# Substitutions in a minibinder against glutathione S-transferase

The target was glutathione S-transferase from Pseudomonadota.

Target sequence: MIDLYYAPTPNGHKITLFLEEAELAYRLIRVDIGKGEQFHPQFLAISPNNKVPAIVDHMPADGGAPLSVFESGAILLYLAEKSGKLLSGELRERYVTLQWLFWQVGGLGPMLGQNQHFSHSAPQTVPYAIERFQVETQRLYGVLNQRLGCSPWLGGDHYSIADIAAWPWGELPCPTAYRSGELSGGAQLV

Starting binder sequence: QEDLQRLMKAIARKYRDAFRKAMPPIRVSKSGGSSSGAVLAPFSFFFRISRRMSKDMEELLEEEQ

Backbone model:
């Protein structure tokens, strides 16, 4: 049984997406960020960085005490190893996937978060910060676009935790039809 | 509550399915020697799916409080 400490954020969605793909049994435990629940001592005990997501695995493979993991990338890696799904055991393919996983958690996610903050959420307009993070966002999407032009999946020849990590953060318009304000509306949500 | 868990998991499953439908077309070097012209889905749809999942989950959580 996996307890998922969750809020409805792109990083939280990585973990629910994985758990549904792997068909792992889990329970969602809401952490209300708006009420500051991420700072409660019982949450800090499993997530000292005071952020969601975090998990507790009550049945770790070593048969020991419940195991907590924070950081969405580490959680995806842990769950992939536990389930044997969405991460290759082969050295070379495994590390192609892992380098793109870490690219997402160390680059794409944080920089897009800052871009969102300064472009839309900040209480003041800070033109240098807006430009800085827009330029970095475009650079990161350029890297992603080039990668998906020469690889079937972000993490290599197979669908993997690298793709799961990137999906909630992905917005990549068609290069020939890129226009501000118009993204393809063809995706169907079921 | 158990009903809340069930509803949250239903939302998670709905959006897992939406992500799978938006996945890039299979880039096949098929056995049989002909590749179908797989069309890459624009990655932009994933951000919309993620935002919709967040909204649906937030609405559920507000209604259940």

All structures and outcomes described here were computed, and none was measured at the bench.

## Phe45Met and Phe47Leu

In the binder's second helix, Phe47 rested against the target's Gly170 and Glu171, while Phe45 had no consistent partner. Replacing both weakened the modelled interaction, so the starting design remained the current lead. The binder shifted, Met45 stayed unengaged, and Leu47 reached only Gly170. Losing Glu171 may have contributed, but the substitutions were not tried separately.

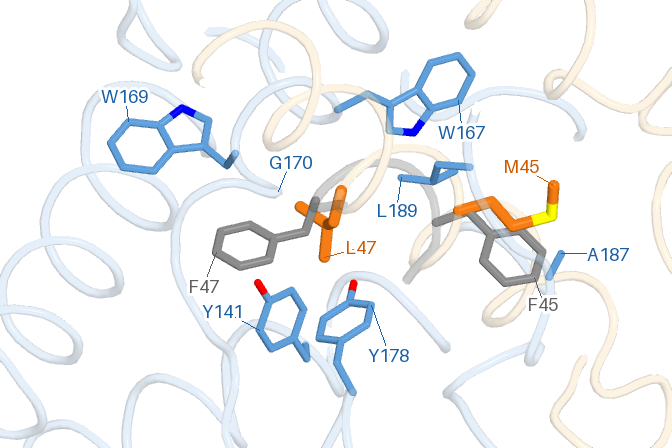
Phe47Leu and Phe45Met near target Trp167 and Gly170, with old side chains in gray, new ones in orange and target residues in blue. Throughout, dashed lines are the polar contacts of just the one model drawn; a bond that most other predictions lack is treated as absent in the text.

## Lys30Arg and Phe43Trp

The binder's loop residue Lys30 made no lasting contact, whereas Phe43, in the second helix, sat among the target's Leu144, Leu148, Ala166, Trp167 and Gly170. The modelled interaction grew stronger, and both substitutions were carried forward. In a shifted pose, Trp43 met Leu148, Ala166 and Trp167 of that patch, and Arg30 stayed free. The larger ring probably suited this hydrophobic surface, although it gained no new partners.

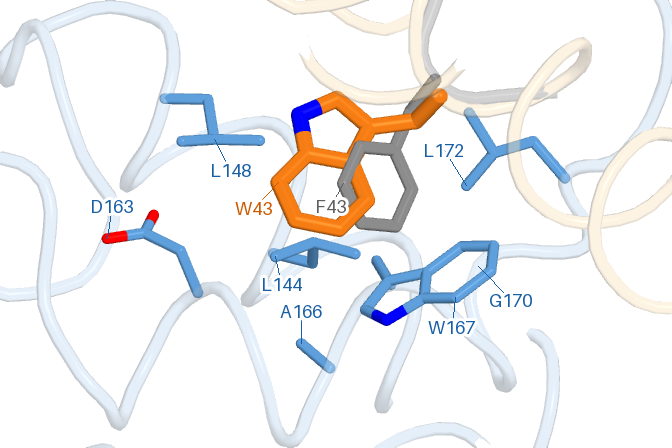
Phe43Trp among target Leu144, Leu148, Ala166 and Trp167.

## Arg13Asp, Arg16Lys, Pro25Lys and Phe45His

On the binder's first helix, Arg13 formed a salt bridge with target Glu20, and Arg16 lay across Leu17, Glu20 and Glu21, hydrogen bonding to the Glu20 backbone. Pro25 touched target Trp153, and Phe45 was unengaged. This design's predicted interaction was much weaker, and the binder could not be placed reliably. Asp13 was a likely culprit, since it put a negative charge opposite a glutamate.

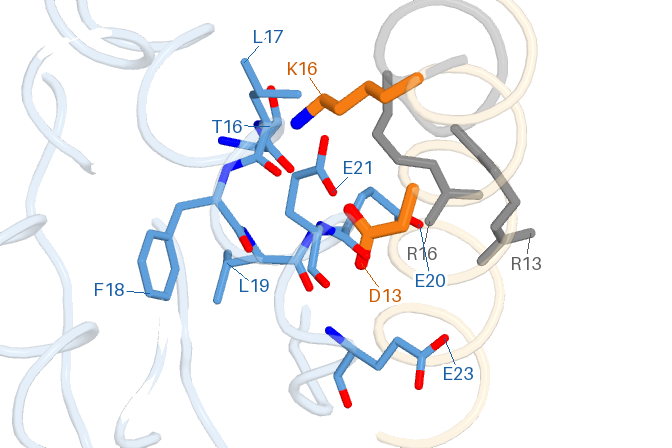
Arg16Lys and Arg13Asp, overlaid on the earlier pose, beside target Leu17, Glu20 and Glu21.

## Lys9Asp, Lys21Val, Ser50Phe and Ser54Tyr

Binder Lys9 lay against target Tyr26 and hydrogen bonded to its backbone, while Lys21 had no regular partner. In the second helix, Ser50 touched target Trp167 and Pro168, and Ser54 hydrogen bonded to target His13 and the Pro8 backbone. The modelled interaction weakened sharply, leaving no trustworthy pose. Aromatic rings may have crowded the serine sites, and aspartate could not donate a side-chain hydrogen bond as lysine could.

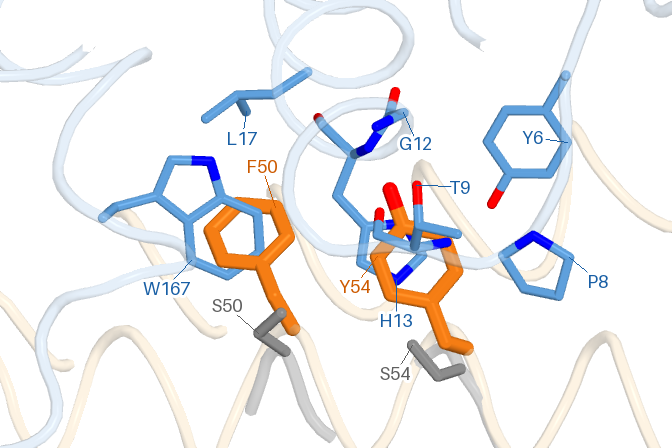
Ser50Phe and Ser54Tyr, overlaid on the earlier pose, near target Pro8, His13 and Trp167.

## Ala12Val, Arg20Lys, Phe47Gly and Glu58Gln

In the first helix, Ala12 touched target Thr16, and Arg20 formed a salt bridge with target Glu21. In the second, Phe47 met target Gly170 and Glu171, and Glu58 met target Pro8. Together the substitutions strengthened the modelled interaction, making this design the current lead.

As the binder moved, Val12 added target Glu20 to its contacts and Lys20 kept the salt bridge. Gly47 and Gln58 only grazed the surface, and binder Arg16 lost its hydrogen bond to the Glu20 backbone. Valine may have filled spare room, or removing the ring may have let the helix settle.

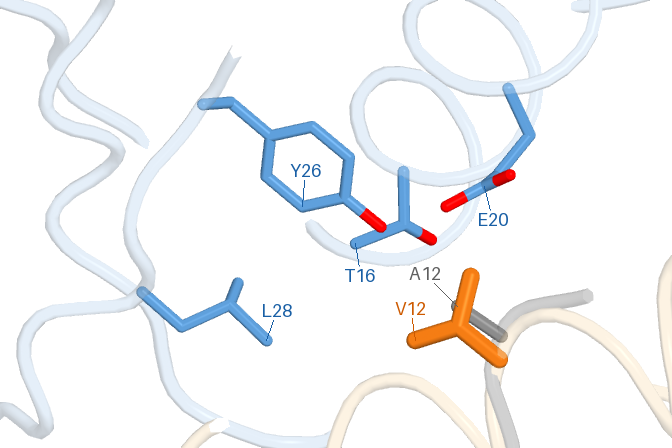
Ala12Val beside target Thr16 and Glu20.

## Pro25Lys, Ile26Thr, Leu40Ile and Ser50Ile

In the binder's loop, Pro25 was now unengaged and Ile26 brushed target Ser151 and Pro152. Leu40 touched target Asn145, while Ser50 met target Trp167 and Pro168, hydrogen bonding to the latter's backbone. A much weaker modelled interaction followed. Neither new loop residue engaged, although Ile40 added target Tyr141 and the shifted pose brought new hydrogen bonds. Ile50 lay against target His13 and Pro168 without the serine's hydrogen bond, a loss that may have outweighed those gains.

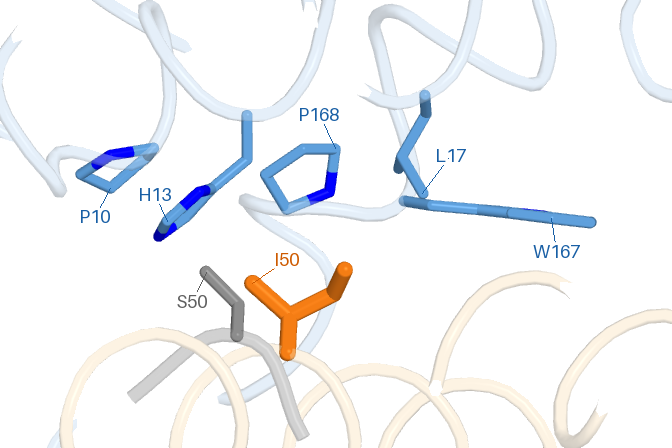
Ser50Ile near target His13, Trp167 and Pro168.

## Arg13Trp and Gln58Pro

Binder Arg13 paired with target Glu20, while Gln58 only skimmed target Pro8 and Arg30. The predicted interaction became far weaker, with no dependable placement of the binder. Tryptophan could not preserve the salt bridge, and proline could have disrupted the second helix; either might explain the result.

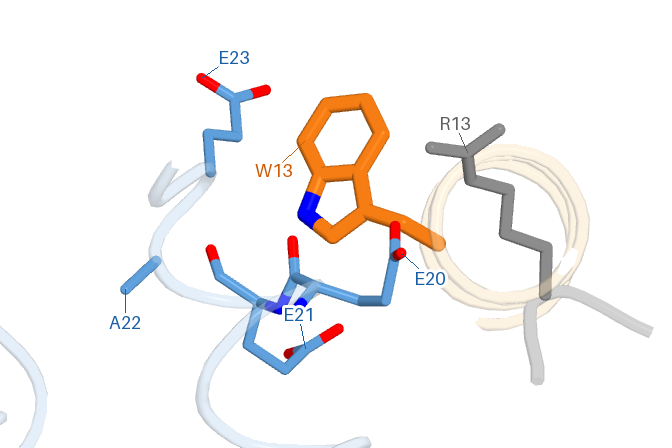
Arg13Trp, overlaid on the earlier pose, near target Glu20 and Glu21.

## Lys9Phe and Leu61Asp

Both binder positions held target strand residues through packing and hydrogen bonds, Lys9 at Tyr26 and Leu61 at Arg30. Replacing them greatly weakened the modelled interaction and left the pose uncertain. Phenylalanine lacked a side-chain donor for the target backbone, and aspartate, though plausible beside an arginine, offered less packing surface than leucine.

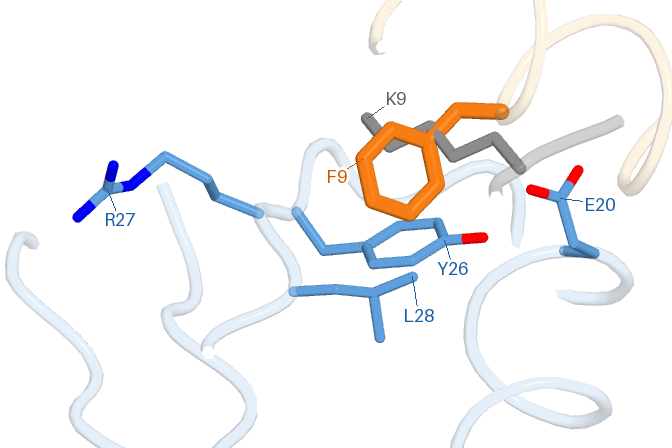
Lys9Phe, overlaid on the earlier pose, beside target Tyr26 and Leu28.

## Lys9Arg, Ile26Phe, Leu40Ile and Gly47Tyr

Binder Lys9 held target Tyr26, and Leu40 touched target Asn145. Ile26 made glancing contact with target Ser151 and Pro152, as did Gly47 with target Trp167 and Gly170. The modelled interaction came out weaker than the current lead's.

Arg9 kept the backbone hydrogen bond and added a salt bridge to target Glu20. Phe26 reached target Leu148, Ile40 stayed on Asn145, and Tyr47 covered target Gly170 and Glu171. However, the binder shifted and its Ser50 lost the hydrogen bond to target Pro168, perhaps because bulk had returned at position 47.

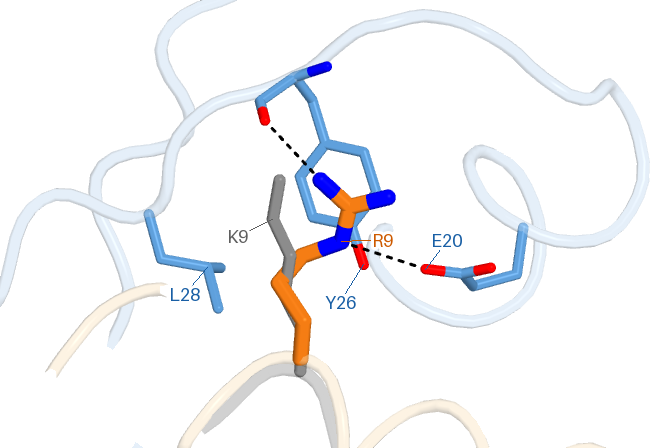
Lys9Arg with target Glu20, Tyr26 and Leu28.

## Tyr15Asp and Phe19Val

In the first helix, Phe19 nestled against target Leu17, Tyr159 and Trp167, while Tyr15 had no persistent target contact. The predicted interaction was far weaker, and no reliable pose emerged. Valine was probably too short for this hydrophobic patch, though Asp15 might also have destabilized the binder itself.

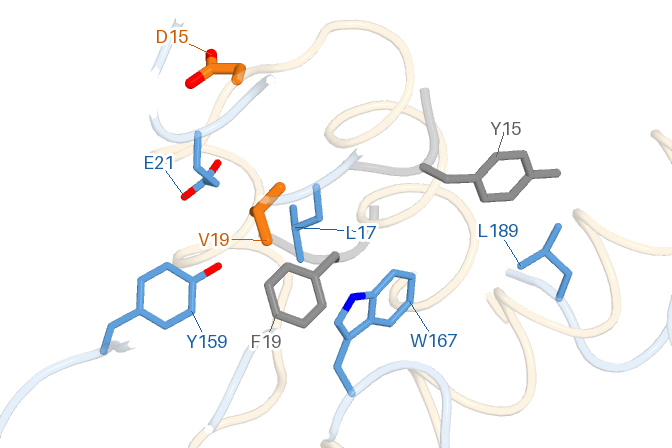
Phe19Val and Tyr15Asp, overlaid on the earlier pose, near target Leu17, Tyr159 and Trp167.

## Lys9Phe and Arg13Tyr

Here aromatic rings replaced binder Lys9, the partner of target Tyr26, and Arg13, the partner of target Glu20. The modelled interaction weakened severely, and the binder's position became uncertain. Losing the hydrogen bond and salt bridge together plausibly left the first helix poorly anchored.

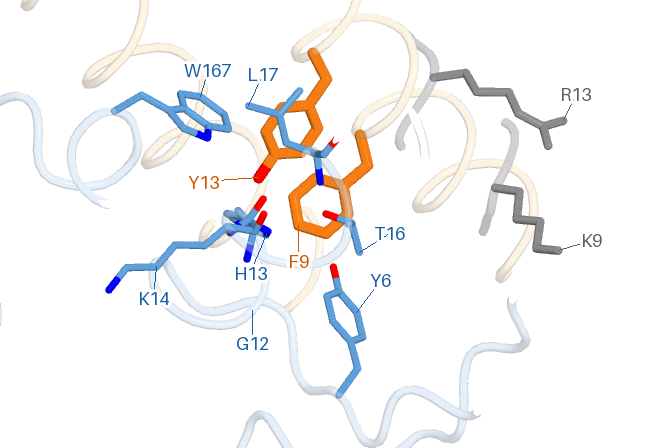
Lys9Phe and Arg13Tyr, overlaid on the earlier pose, with target His13, Thr16 and Leu17.

## Phe19Met, Ile26Ser, Ala38Val and Arg52Gln

Binder Phe19 contacted target Leu17, Tyr159 and Trp167, and Ile26 skimmed target Ser151 and Pro152; binder Ala38 and Arg52 were unengaged. The modelled interaction was essentially unchanged, and the current lead stayed. In a shifted pose, Met19 retained Leu17 and Trp167, while the other new residues found no steady partners. A long hydrophobic side chain apparently could stand in for the ring.

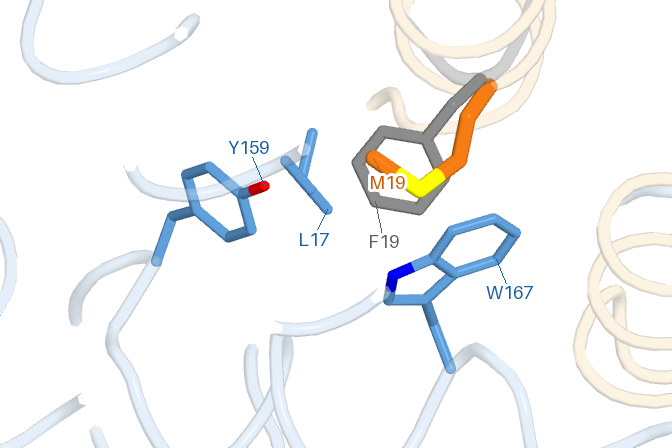
Phe19Met with target Leu17, Tyr159 and Trp167.

## Arg30Gln and Ser44Asp

The binder's Arg30 brushed target Gly149, and its Ser44 rested on target Leu172. These substitutions made little difference to the predicted interaction and were not kept. Gln30 came free, Asp44 only grazed Leu172, and the shifted binder gained a hydrogen bond from its Ser50 backbone to target His13. Both substituted positions seemed peripheral.

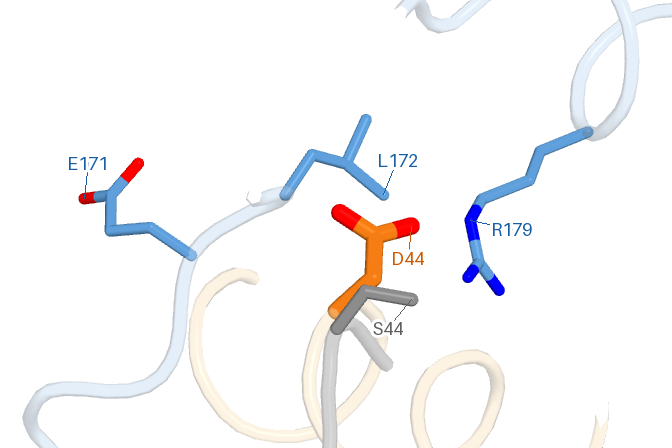
Ser44Asp near target Glu171, Leu172 and Arg179.

## Lys9Ala and Met53Ser

Binder Lys9 held target Tyr26, while Met53, on the second helix, leaned on target His13. Shortening both made the modelled interaction much weaker, with no convincing pose. Each helix presumably lost a point of support, though their shares could not be separated.

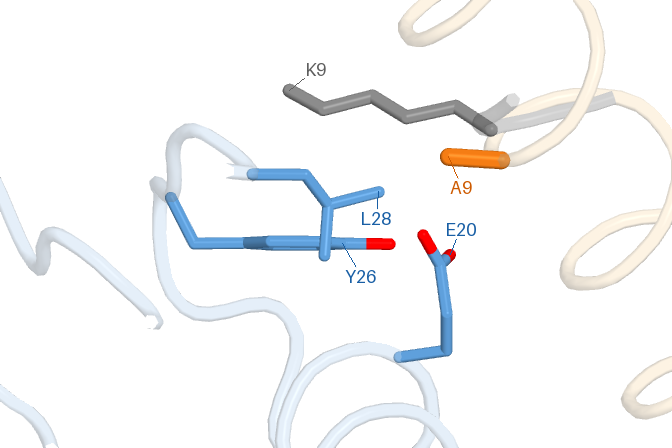
Lys9Ala, overlaid on the earlier pose, near target Glu20 and Tyr26.

## Lys9Leu and Met53Pro

The next design again replaced the binder's partners for target Tyr26 and His13. Its predicted interaction was far weaker than the current lead's, and its placement was unresolved. Leucine supplied bulk but no side-chain hydrogen bond, and proline probably distorted the second helix.

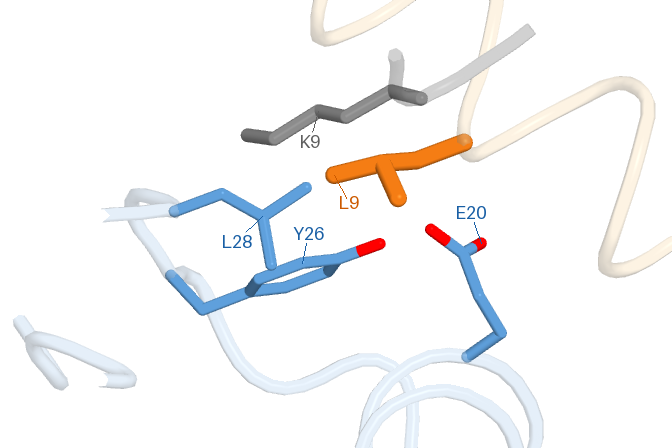
Lys9Leu, overlaid on the earlier pose, near target Tyr26 and Leu28.

## Val28Ile and Met57Tyr

Val28 sat unengaged in the binder's loop, while Met57, late in the second helix, contacted target Tyr6 and Pro8. The modelled interaction weakened greatly. Yet Tyr57 kept both partners and Ile28 remained free, so the contacts did not explain the loss. A rigid ring may have fitted less comfortably than flexible methionine.

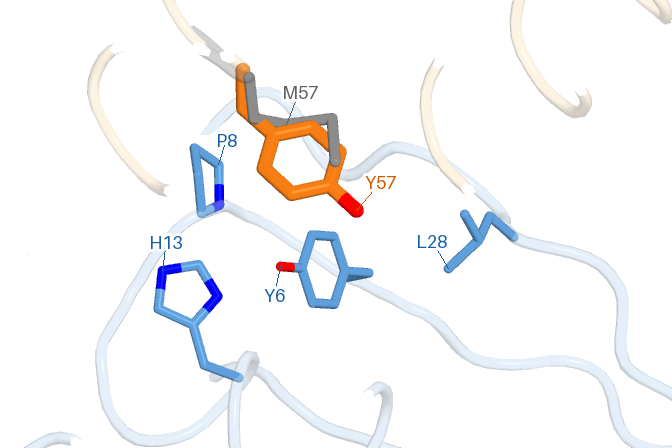
Met57Tyr beside target Tyr6 and Pro8.

## Gln5Glu and Arg16Gln

Binder Gln5 lay along target Arg27 and Leu28, hydrogen bonding to the Leu28 backbone. Arg16 touched target Leu17 and Glu20 and formed a salt bridge with Glu21. The result was a much weaker modelled interaction.

The binder moved, leaving Glu5 just brushing target Thr176 and Gln16 without a partner. Its Lys20 salt bridge and Ser50 hydrogen bond also disappeared. Likely causes were glutamate's inability to donate a side-chain hydrogen bond and poorer packing by glutamine at position 16.

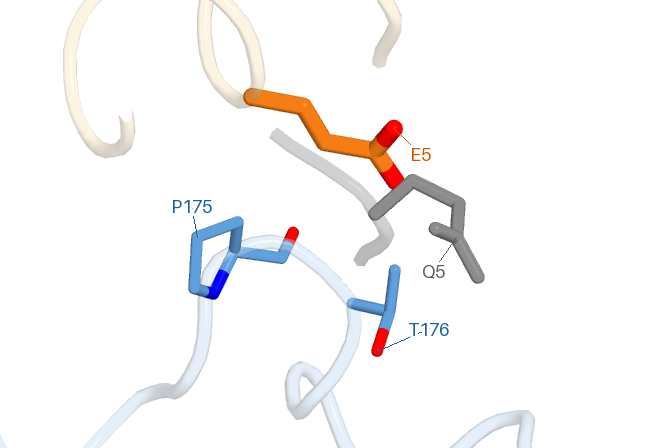
Gln5Glu near target Pro175 and Thr176, with the old binder overlaid on the new pose.

## Arg16Leu and Phe19Tyr

In the current lead, Arg16 spanned target Leu17 and Glu20 and paired with Glu21, while Phe19 met target Leu17, Tyr159 and Trp167. The modelled interaction became stronger, and both substitutions were kept.

Leu16 rested against target Leu17, Glu20 and Glu21 without a salt bridge, Tyr19 retained Leu17 and Trp167, and binder Val12 now also reached Leu17. This suggested that nonpolar packing mattered more than charge at position 16, although tyrosine's contribution was not isolated.

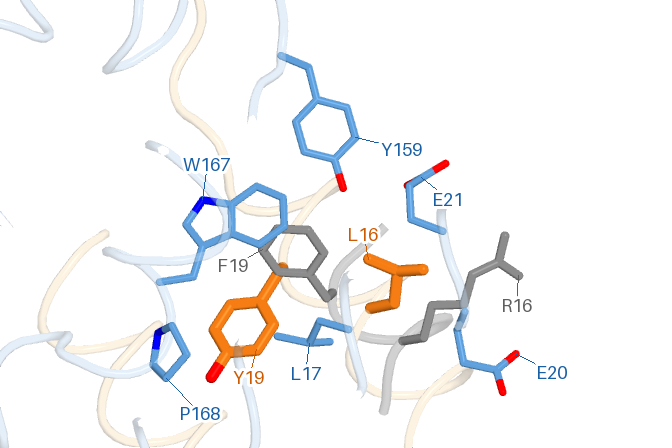
Arg16Leu and Phe19Tyr with target Leu17, Glu20, Glu21 and Trp167.

## The accumulated substitutions

That design was the best overall, carrying Ala12Val, Arg16Leu, Phe19Tyr, Arg20Lys, Lys30Arg, Phe43Trp, Phe47Gly and Glu58Gln. Its modelled interaction was far stronger than the starting design's, and its interface was predicted with confidence.

Final binder sequence: QEDLQRLMKAIVRKYLDAYKKAMPPIRVSRSGGSSSGAVLAPWSFFGRISRRMSKDMQELLEEEQ

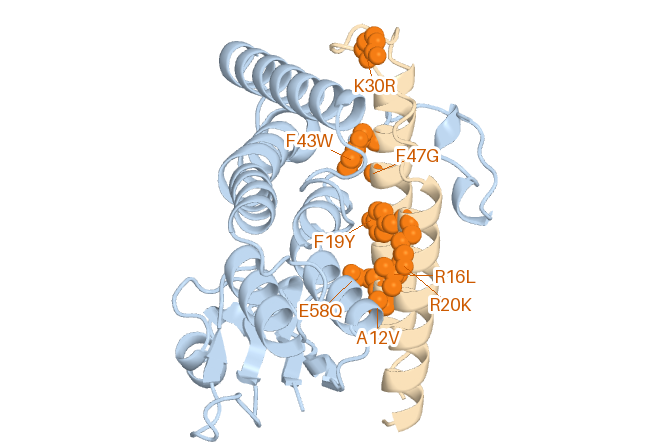
The final complex, with the target in pale blue, the binder in pale orange and side chains differing from the start as orange spheres.

## What the predictions favored

The predictions favored hydrophobic coverage of two target patches. Binder Val12, Leu16 and Tyr19 gathered around target Leu17, with position 19 appearing to need an aromatic or long nonpolar side chain. Binder Met23, Trp43 and Phe46 covered target Trp167, and Trp43 extended to target Leu144 and Leu148.

Polar anchors bordered these patches: hydrogen bond donors at binder positions 5 and 9 for the target's strand backbone, positive charges at 13 and 20 for target Glu20 and Glu21, and small serines at 50 and 54 for the target's Pro168 and Pro8 backbones. The best design also had glycine at 47 and flexible methionines at 53 and 57.

The predictions disfavored designs that removed the donors at 5 or 9 or the positive charge at 13, enlarged the serines, put tyrosine at 57, or introduced proline at 53 or 58. Because substitutions always came in groups, each positional preference remained an inference.